# Side-chain requirements of a nanobody against a HEPN domain-containing protein

The target is a HEPN domain-containing protein, and the sequence studied here may be a single domain of it. The site is a largely helical surface, rich in aromatic and methionine side chains, with a short charged loop at one edge. The binder is a nanobody (VHH) of 117 residues.

Target sequence: MDKDEWFKQADYDMDTAEFMFSGERYFYSVFMCHLSIEKALKGLYIRKFKDAPPKTHNLLYLLEFIDLELTEDTYDFVFTLNRVSVLTRYPDDLQKMLEDYNKEKTNEILGKGKELLKWLKSK

Starting nanobody sequence: QWQLVESGGGLVQAGGSLRLSCTASGFTVSLHFMGWYRQTAGNEREWVAFIGDEGKTNYADSVKGRFTISRDNAKNTVYLQMNSLKPEDTAVYYCAAFDPSIFQLSWGQGTPVTVSS

This is the structural model for those sequences.
């Protein structure tokens, strides 16, 4: 899968994140937003190294390979978004994650995620 | 393979009504999150309406009170009833369904709607 296909898949994930927001499925919206950024970073990885990206969901780990200068605010956003990189099947962990996201929080995350995706794709 | 086929678009005068249909195959509409989007030339797709697997609905502010999403499970079809149409509603309308097996939306081919002033 080349960079353009990774970016295309990232766009699909962001579309799905907005769809989940419209249905008031806020955790799933944030989860899809994280997947979108992950795939965009994997697209940048394959452009730089011409080799398969690491099999990881950790955004910060992927950023270590990519020569990007992030503002402190952008880095803090990625750090916060990276919280959902560990998907758990334990009911208490899932319930807590579902409670952490409401309309206002999720809308803020989506706005920042869409801006970050656009910026990553410009690189 | 999931397929979505929209129909019912056309030309209508402002203040008029249209009912769009989205017939699904390869999956059961009542078990999935579905919605309607619209797109004008040169712009991003805009979300219009949502219907969940439990029947909960939601709408974009621009269409709330004028548009109604519904489904007919026997026909495996989702509808968009569009009333009090405005020229701003002119767009290609797309049906969408979330496929949880691939975590992606599946899209129809679209049905054009033109609202003349």
């Amino acid at each position: 899968m080349d960079k353009d296909e990774w970016f295309k898949q990232a766009d699909y994930d962001m579309d799905t994140a907005e769809f989940m927001f419209s249905g008031e499925r806020y955790f799933y919206s944030v989860f899809m937003c994280h997947l979108s950024i992950e795939k965009a970073l994997k697209g940048l990885y394959i452009r730089k190294f011409k080799d398969a990206p690491p099999k990881t969901h950790n955004l910060l780990y992927l950023l270590e390979f990519i020569d990007l200068e992030l503002t402190e605010d952008t880095y803090d956003f990625v750090f916060t978004l990276n919280r959902v990189s560990v998907l758990t099947r334990y009911p208490d962990d899932l319930q807590k994650m579902l409670e952490d996201y409401n309309k206002e929080k999720t809308n803020e995350i989506l706005g920042k995620g869409k801006e970050l995706l656009k910026w990553l794709k410009s690189k | 393979q999931w397929q979505l086929v929209e129909s019912g678009g056309g030309l209508v005068q402002a203040g008029g009504s249209l009912r769009l249909s989205c017939t699904a195959s390869g999956f059961t509409v009542s078990l999935h999150f579905m919605g309607w989007y619209r797109q004008t030339a040169g712009n991003e797709r805009e979300w219009v309406a949502f219907i969940g697997d439990e029947g909960k609905t939601n709408y974009a502010d621009s269409v709330k009170g004028r548009f109604t999403i519904s489904r007919d499970n026997a026909k495996n079809t989702v509808y968009l009833q569009m009333n009090s149409l405005k020229p701003e509603d002119t767009a290609v309308y797309y049906c969408a369904a979330f496929d949880p097996s691939i975590f992606q939306l599946s899209w129809g081919q679209g049905t054009p709607v033109t609202v003349s002033s």

All structures and outcomes described here are computed predictions, and none has been tested in the laboratory. Residues are numbered sequentially along each chain, not by an antibody scheme.

The target's helices contribute Q9, Y12, D15, T16, F19, M20, S22, G23, Y28, F31, M32 and L35 to the site, and its loop contributes E24 and R25. In the starting model, the nanobody surrounds target F19 with F33, Y37, F50, F98 and L105. CDR2 faces the loop, CDR3 lies across the helices, and framework residue W47 hydrogen-bonds to target S22. Each round makes one edit to the incumbent, the best design so far, and is judged against it.

## CDR2 at the helix end and CDR1 beside target F19

Round 1 makes the edit N58T in CDR2, where the asparagine hydrogen-bonds to the backbone of target S22. Predicted affinity increases greatly, and the variant becomes the incumbent. T58 keeps the backbone hydrogen bond and also rests against target E24. Threonine carries a hydroxyl and a methyl group on a short, branched side chain, which probably lets it satisfy the polar contact while fitting the loop more closely.

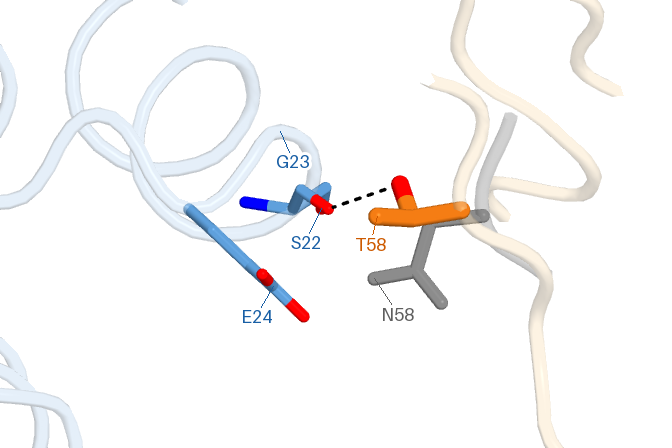
The N58T edit beside target S22, G23 and E24, with the old side chain in gray, the new one in orange and target residues in blue. Throughout, dashed lines are the polar contacts of just the one model drawn; only those that persist from model to model count as bonds in the text.

Round 2 tests G35E in CDR1, at a glycine that only grazes target F19. The predicted effect is strongly negative. The variant cannot be placed on the target with confidence, so its contacts are unknown. A plausible reading is that glutamate brings both bulk and charge into a tight, nonpolar space beside the target's ring.

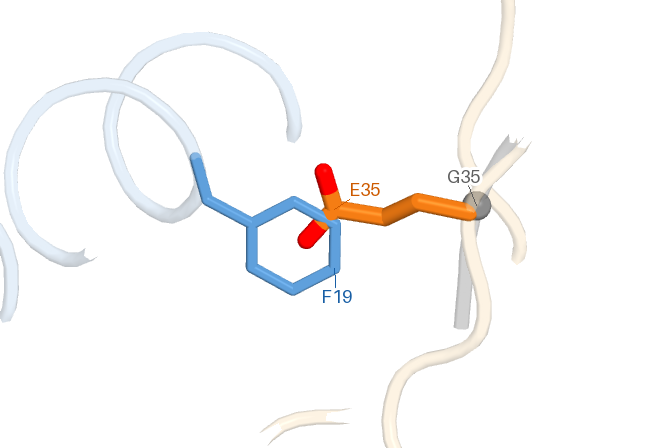
The G35E variant laid onto the earlier design's pose, next to target F19.

## CDR3 on the helical face

In round 3, F98S replaces a CDR3 phenylalanine that lies against target T16, F19 and M20. The modelled interaction gets much weaker, and no reliable complex emerges. Serine is probably too small and too polar to cover the patch beneath the ring.

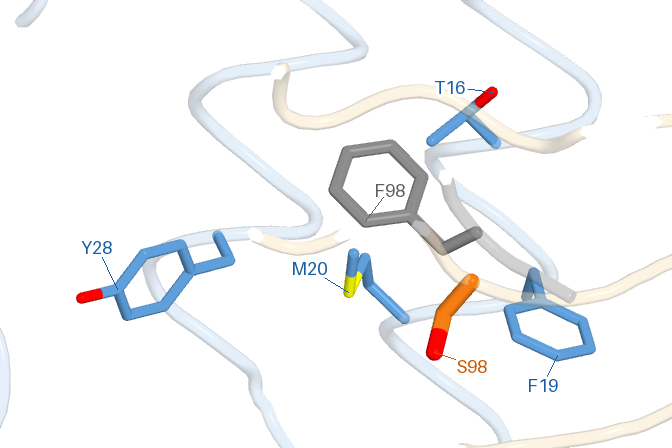
The F98S edit with target T16, F19, M20 and Y28.

Round 4 shortens another CDR3 side chain through Q104N. The glutamine hydrogen-bonds to target Q9 and leans on target Y12. The edit is predicted to impair binding. N104 makes only glancing contact with target Y12 and T16, the bond to Q9 is gone, and binder F98 loses its contact with target F19. Since both residues end in the same amide, the likely issue is reach: asparagine is one methylene shorter.

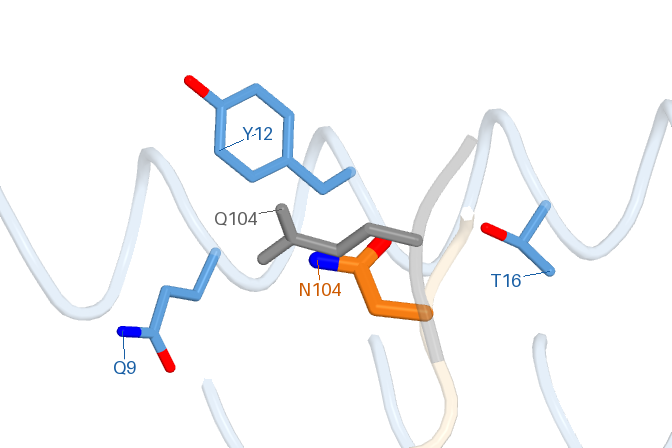
The Q104N edit with target Q9, Y12 and T16.

Round 5 returns to the ring that covers target T16, F19 and M20, this time with F98Q. Predicted affinity decreases sharply, and the nanobody's position becomes uncertain. Glutamine is considerably longer than serine, so the result suggests that length alone cannot stand in for a broad, flat, nonpolar surface.

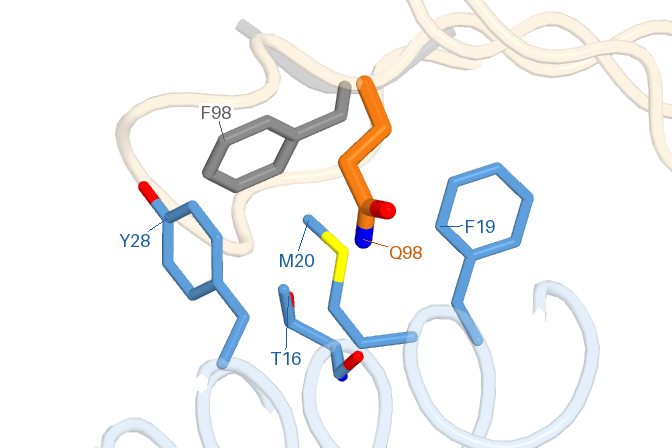
The F98Q variant superimposed on the earlier design's pose, with target T16, F19, M20 and Y28.

## The target loop and its flanking helices

Round 6 applies T58Q to the threonine that bonds to the backbone of target S22 and touches target E24. The predicted effect is negative, so T58 stays. Q58 contacts target G23 and E24 and hydrogen-bonds to the latter, but gives up the backbone bond. Binder K56 loses its salt bridge to target E24, and binder Q104 its packing against target Y12, although F98 and L105 gain contacts with target M32 and T16, respectively. The longer side chain seems to overshoot the backbone that asparagine and threonine both engage, and it may compete with K56 for the target's glutamate.

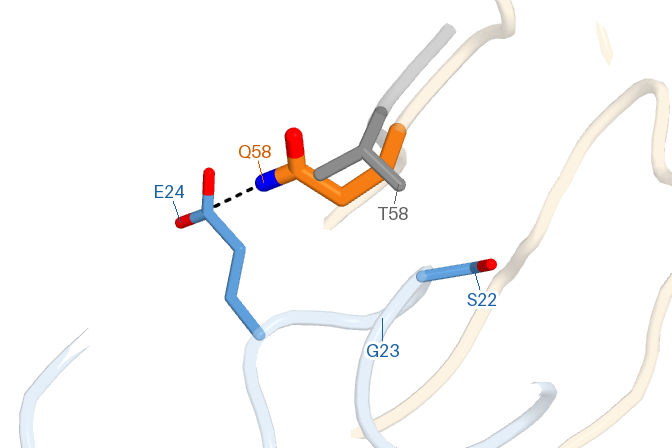
The T58Q edit with target S22, G23 and E24.

In round 7, F98Y adds a hydroxyl to the ring seated on target T16, F19 and M20. The edit is predicted to be harmless but brings no clear gain, and the incumbent keeps F98. Y98 preserves those contacts and also reaches target Y28, with which it forms a hydrogen bond. Set beside serine and glutamine, this points to the aromatic ring as the important feature. The added bond may do little more than repay the cost of taking the hydroxyl out of water.

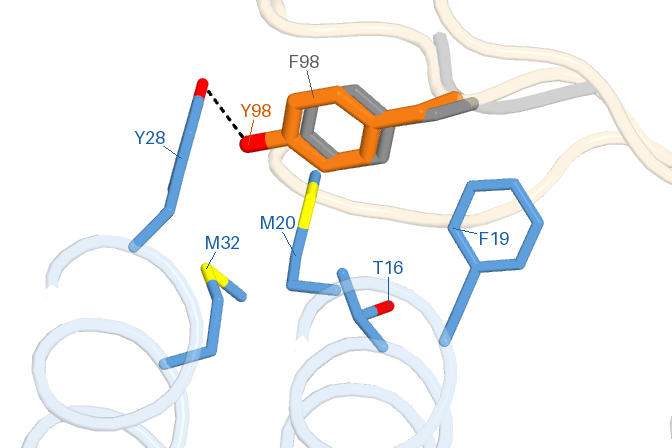
The F98Y edit among target T16, F19, M20, Y28 and M32.

Round 8 introduces D53Q in CDR2. The aspartate forms a salt bridge with target R25 in the starting model, though in the incumbent it only brushes that residue. The modelled interaction becomes far weaker, with no dependable binding geometry. So slight a contact does not explain so large a loss. One possibility is that the negative charge attracts the arginine even without close contact, which a neutral amide cannot do as well.

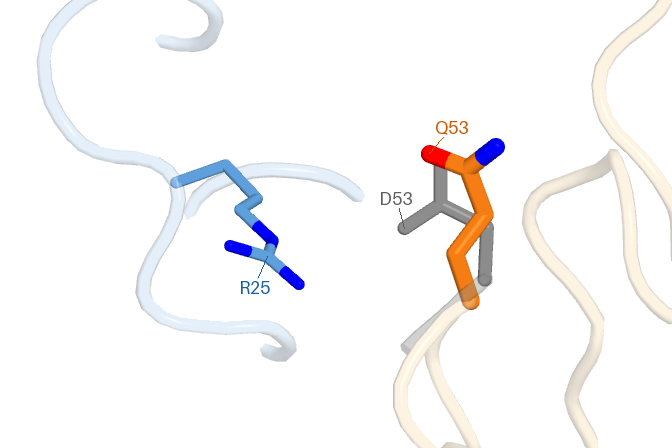
The D53Q variant laid onto the earlier design's pose, near target R25.

Round 9 makes the edit F50L at a CDR2 phenylalanine that contacts target F19 and G23. It is predicted to be very harmful, and the complex is too uncertain for contacts to be assigned. Leucine is still hydrophobic, so nonpolar character alone appears insufficient. A flat ring may be needed to meet the target's phenylalanine while lying close to the helix at the glycine.

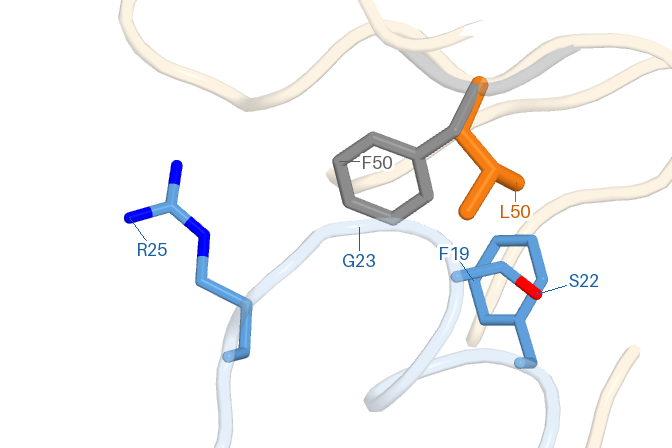
The F50L variant overlaid on the earlier design's pose, with target F19, S22, G23 and R25.

With F50S, round 10 exchanges the same ring, still set against target F19 and G23, for a small polar group. Predicted affinity decreases steeply, and again no trustworthy arrangement is found. Serine presumably leaves empty most of the space that the ring fills.

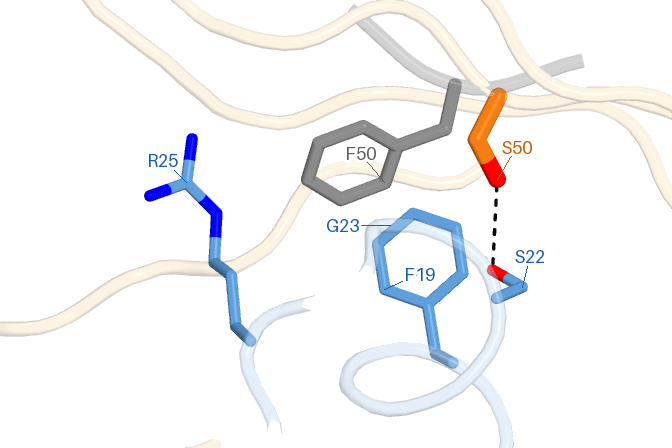
The F50S edit with target F19, S22, G23 and R25.

Round 11 tests F98G, removing the side chain that spans target T16, F19 and M20. The edit is predicted to impair binding severely, and the nanobody has no well-defined placement. This agrees with the apparent need for an aromatic residue here, and the flexibility of glycine may also loosen CDR3.

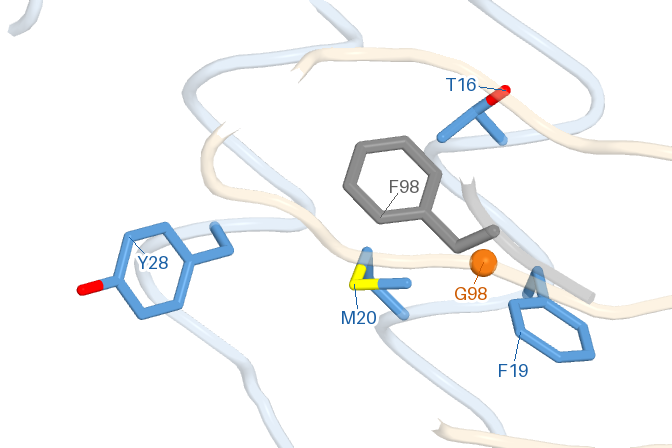
The F98G edit with target T16, F19, M20 and Y28.

In round 12, F50N puts an amide where the phenylalanine meets target F19 and G23. The predicted effect is large and negative, and the model offers no credible complex to inspect. Leucine, serine and asparagine differ in polarity but all lack the ring, so its size and shape are the likeliest things missed.

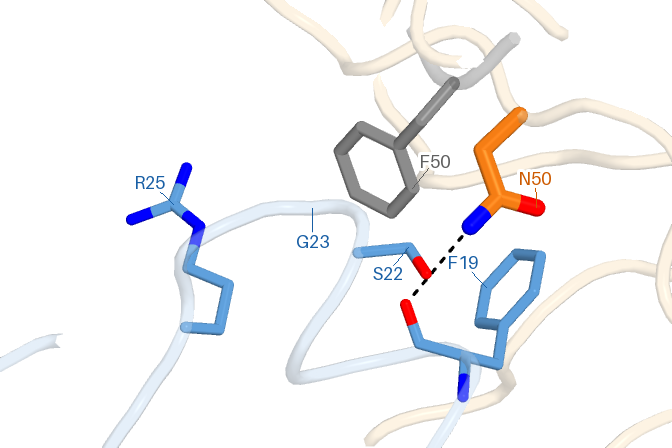
The F50N edit with target F19, S22, G23 and R25.

Round 13 makes the edit G52R at a CDR2 glycine in marginal contact with target R25. The modelled interaction gets much weaker, leaving the incumbent with N58T as its only edit. The variant's contacts cannot be read with confidence, but a long cationic side chain could both crowd the loop and repel the target's arginine.

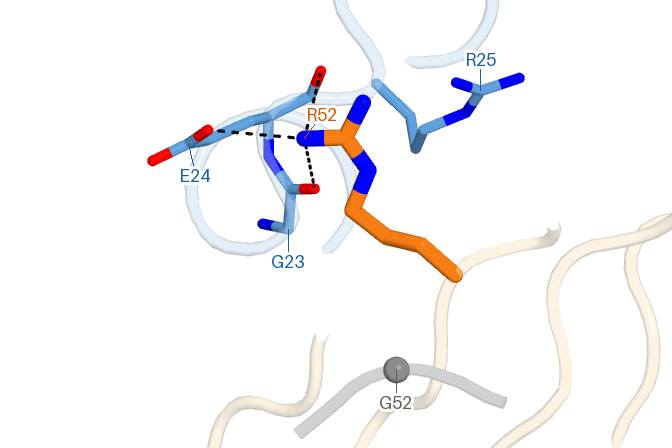
The G52R edit beside target G23, E24 and R25.

## CDR1 between target F19 and R25

Round 14 applies F33T to a CDR1 phenylalanine that touches target F19, M20 and R25. Predicted affinity decreases greatly. T33 retains only the contact with F19. The smaller residue apparently surrenders the packing against the methionine and the arginine without forming any interaction in return.

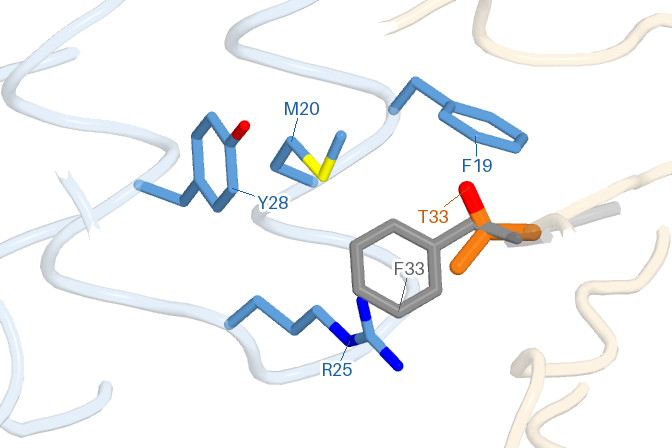
The F33T edit with target F19, M20, R25 and Y28.

Round 15 tries F33D at the same ring, which again starts out against target F19, M20 and R25. The edit is predicted to improve binding, and the incumbent becomes F33D/N58T. D33 loses target M20 but stays in contact with F19 and R25, and it forms a salt bridge with the arginine. Elsewhere, binder F50 gains a contact with target S22, and binder F103 gains a backbone hydrogen bond to target T16. The contrast with threonine suggests that this ring is dispensable provided its replacement engages target R25.

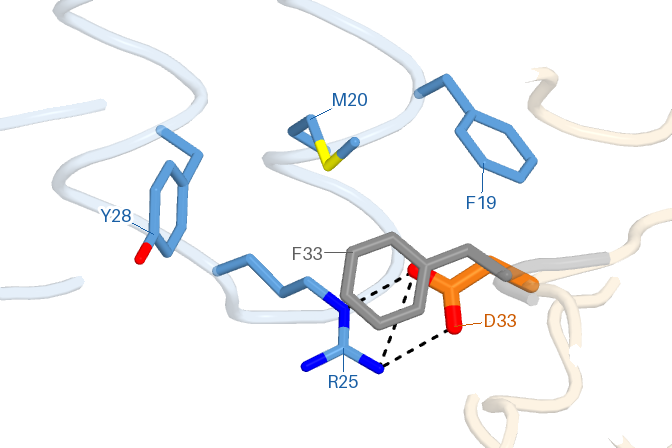
The F33D edit with target F19, M20, R25 and Y28.

## CDR3 and CDR1 around the central patch

In round 16, L105E changes a CDR3 leucine that sits against target F19. The predicted effect is strongly negative. E105 still touches F19 and adds both packing and a hydrogen bond with target T16, while binder W47 loses its hydrogen bond to target S22. The new contacts probably fail to offset the cost of holding a charge beside an aromatic patch. Repulsion from nearby target D15 could add to that cost.

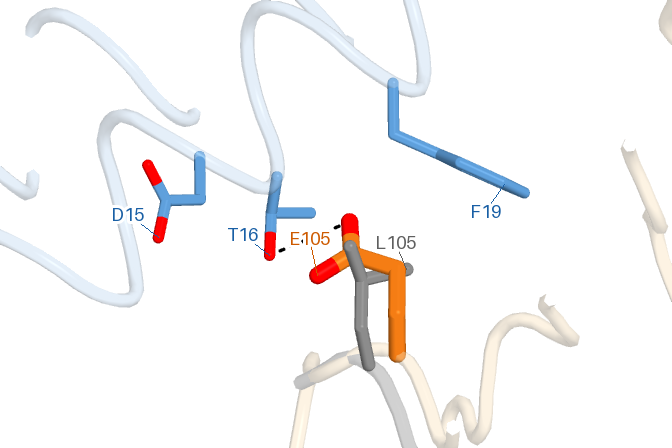
The L105E edit with target D15, T16 and F19.

Round 17 introduces F103R in CDR3, where the phenylalanine contacts target M32 and makes a backbone hydrogen bond to target T16. The modelled interaction gets stronger, and the edit is carried forward alongside F33D/N58T. R103 keeps the backbone bond and lies against both F31 and M32 of the target, while binder F98 gains a contact with target Y28. No salt bridge appears for the arginine, so the benefit may come from its long, flexible side chain following this surface better than a rigid ring does.

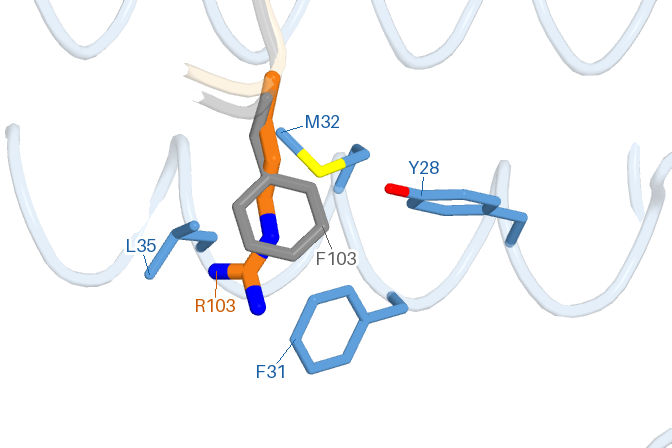
The F103R edit with target Y28, F31, M32 and L35.

Round 18 tests D33S, replacing the aspartate that touches target F19 and pairs with target R25. Predicted affinity is essentially unchanged, and the incumbent retains D33. S33 keeps the F19 contact and makes a hydrogen bond to the arginine in place of the salt bridge, while binder F98 loses its contact with target Y28. A polar link to R25 thus seems sufficient, even without a charge. Threonine also has a hydroxyl but makes no such link in round 14, perhaps because its branching restricts its orientation, although that round also starts from a different incumbent.

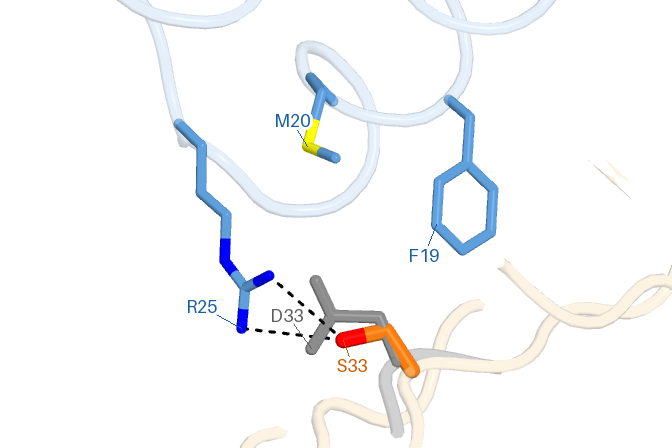
The D33S edit with target F19, M20 and R25.

Round 19 makes the edit L105K at the leucine, which now contacts both D15 and F19 of the target. It is predicted to be very harmful. K105 forms a salt bridge with D15 and still touches F19, but binder Q104 loses its hydrogen bond to target Q9, and binder F98 its contact with target Y28. Charges of both signs fare badly here despite gaining a polar interaction, which suggests that the position needs a nonpolar side chain beside target F19.

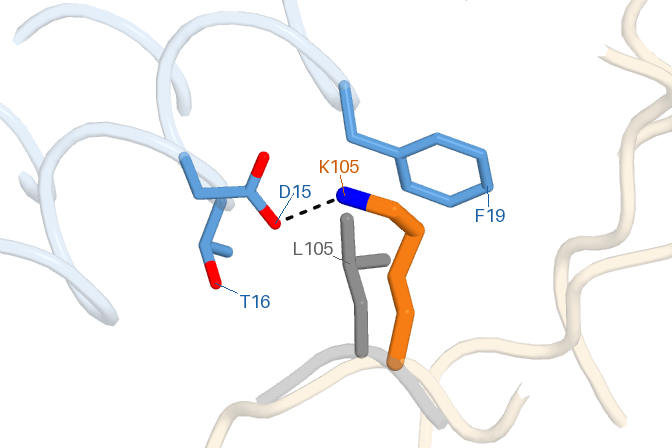
The L105K edit with target D15, T16 and F19.

## The interface as a whole

The best design overall is F33D/N58T/F103R. Its predicted binding is much stronger than that of the starting nanobody, and its interface is modelled with confidence.

Final nanobody sequence: QWQLVESGGGLVQAGGSLRLSCTASGFTVSLHDMGWYRQTAGNEREWVAFIGDEGKTTYADSVKGRFTISRDNAKNTVYLQMNSLKPEDTAVYYCAAFDPSIRQLSWGQGTPVTVSS

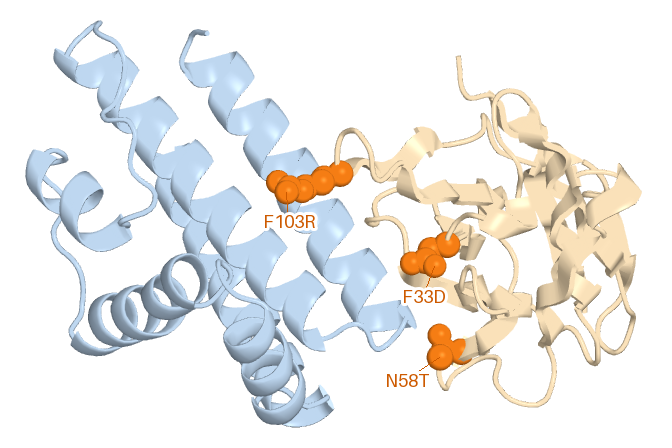
The whole final complex, with the target in pale blue, the binder in pale orange and the side chains changed by F33D/N58T/F103R as orange spheres.

The predictions favor a binder that encloses target F19 in aromatic and nonpolar side chains. Position 50 does best with phenylalanine among the residues tried, position 98 accepts phenylalanine or tyrosine, and position 105 prefers leucine to either charge. Framework residues Y37 and W47 contact target F19 and S22, respectively, though no edit tests their contribution.

Around this core, the predictions favor side chains of suitable length and polarity. Target R25 is best met by aspartate or serine at binder position 33, together with aspartate at 53. Threonine at 58 bonds to the backbone of target S22 while leaving binder K56 paired with target E24. In CDR3, arginine at 103 covers target F31 and M32, and glutamine at 104 reaches target Q9 and Y12.

The changes predicted to be harmful are removing the ring at binder position 50 or 98, putting large charged residues in place of G35 or G52, and placing a charge at 105. Threonine at 33, glutamine at 53 or 58 and asparagine at 104 are also best avoided. On this surface, a new hydrogen bond or salt bridge is no guarantee of higher predicted affinity, particularly when it comes at the expense of neighboring contacts.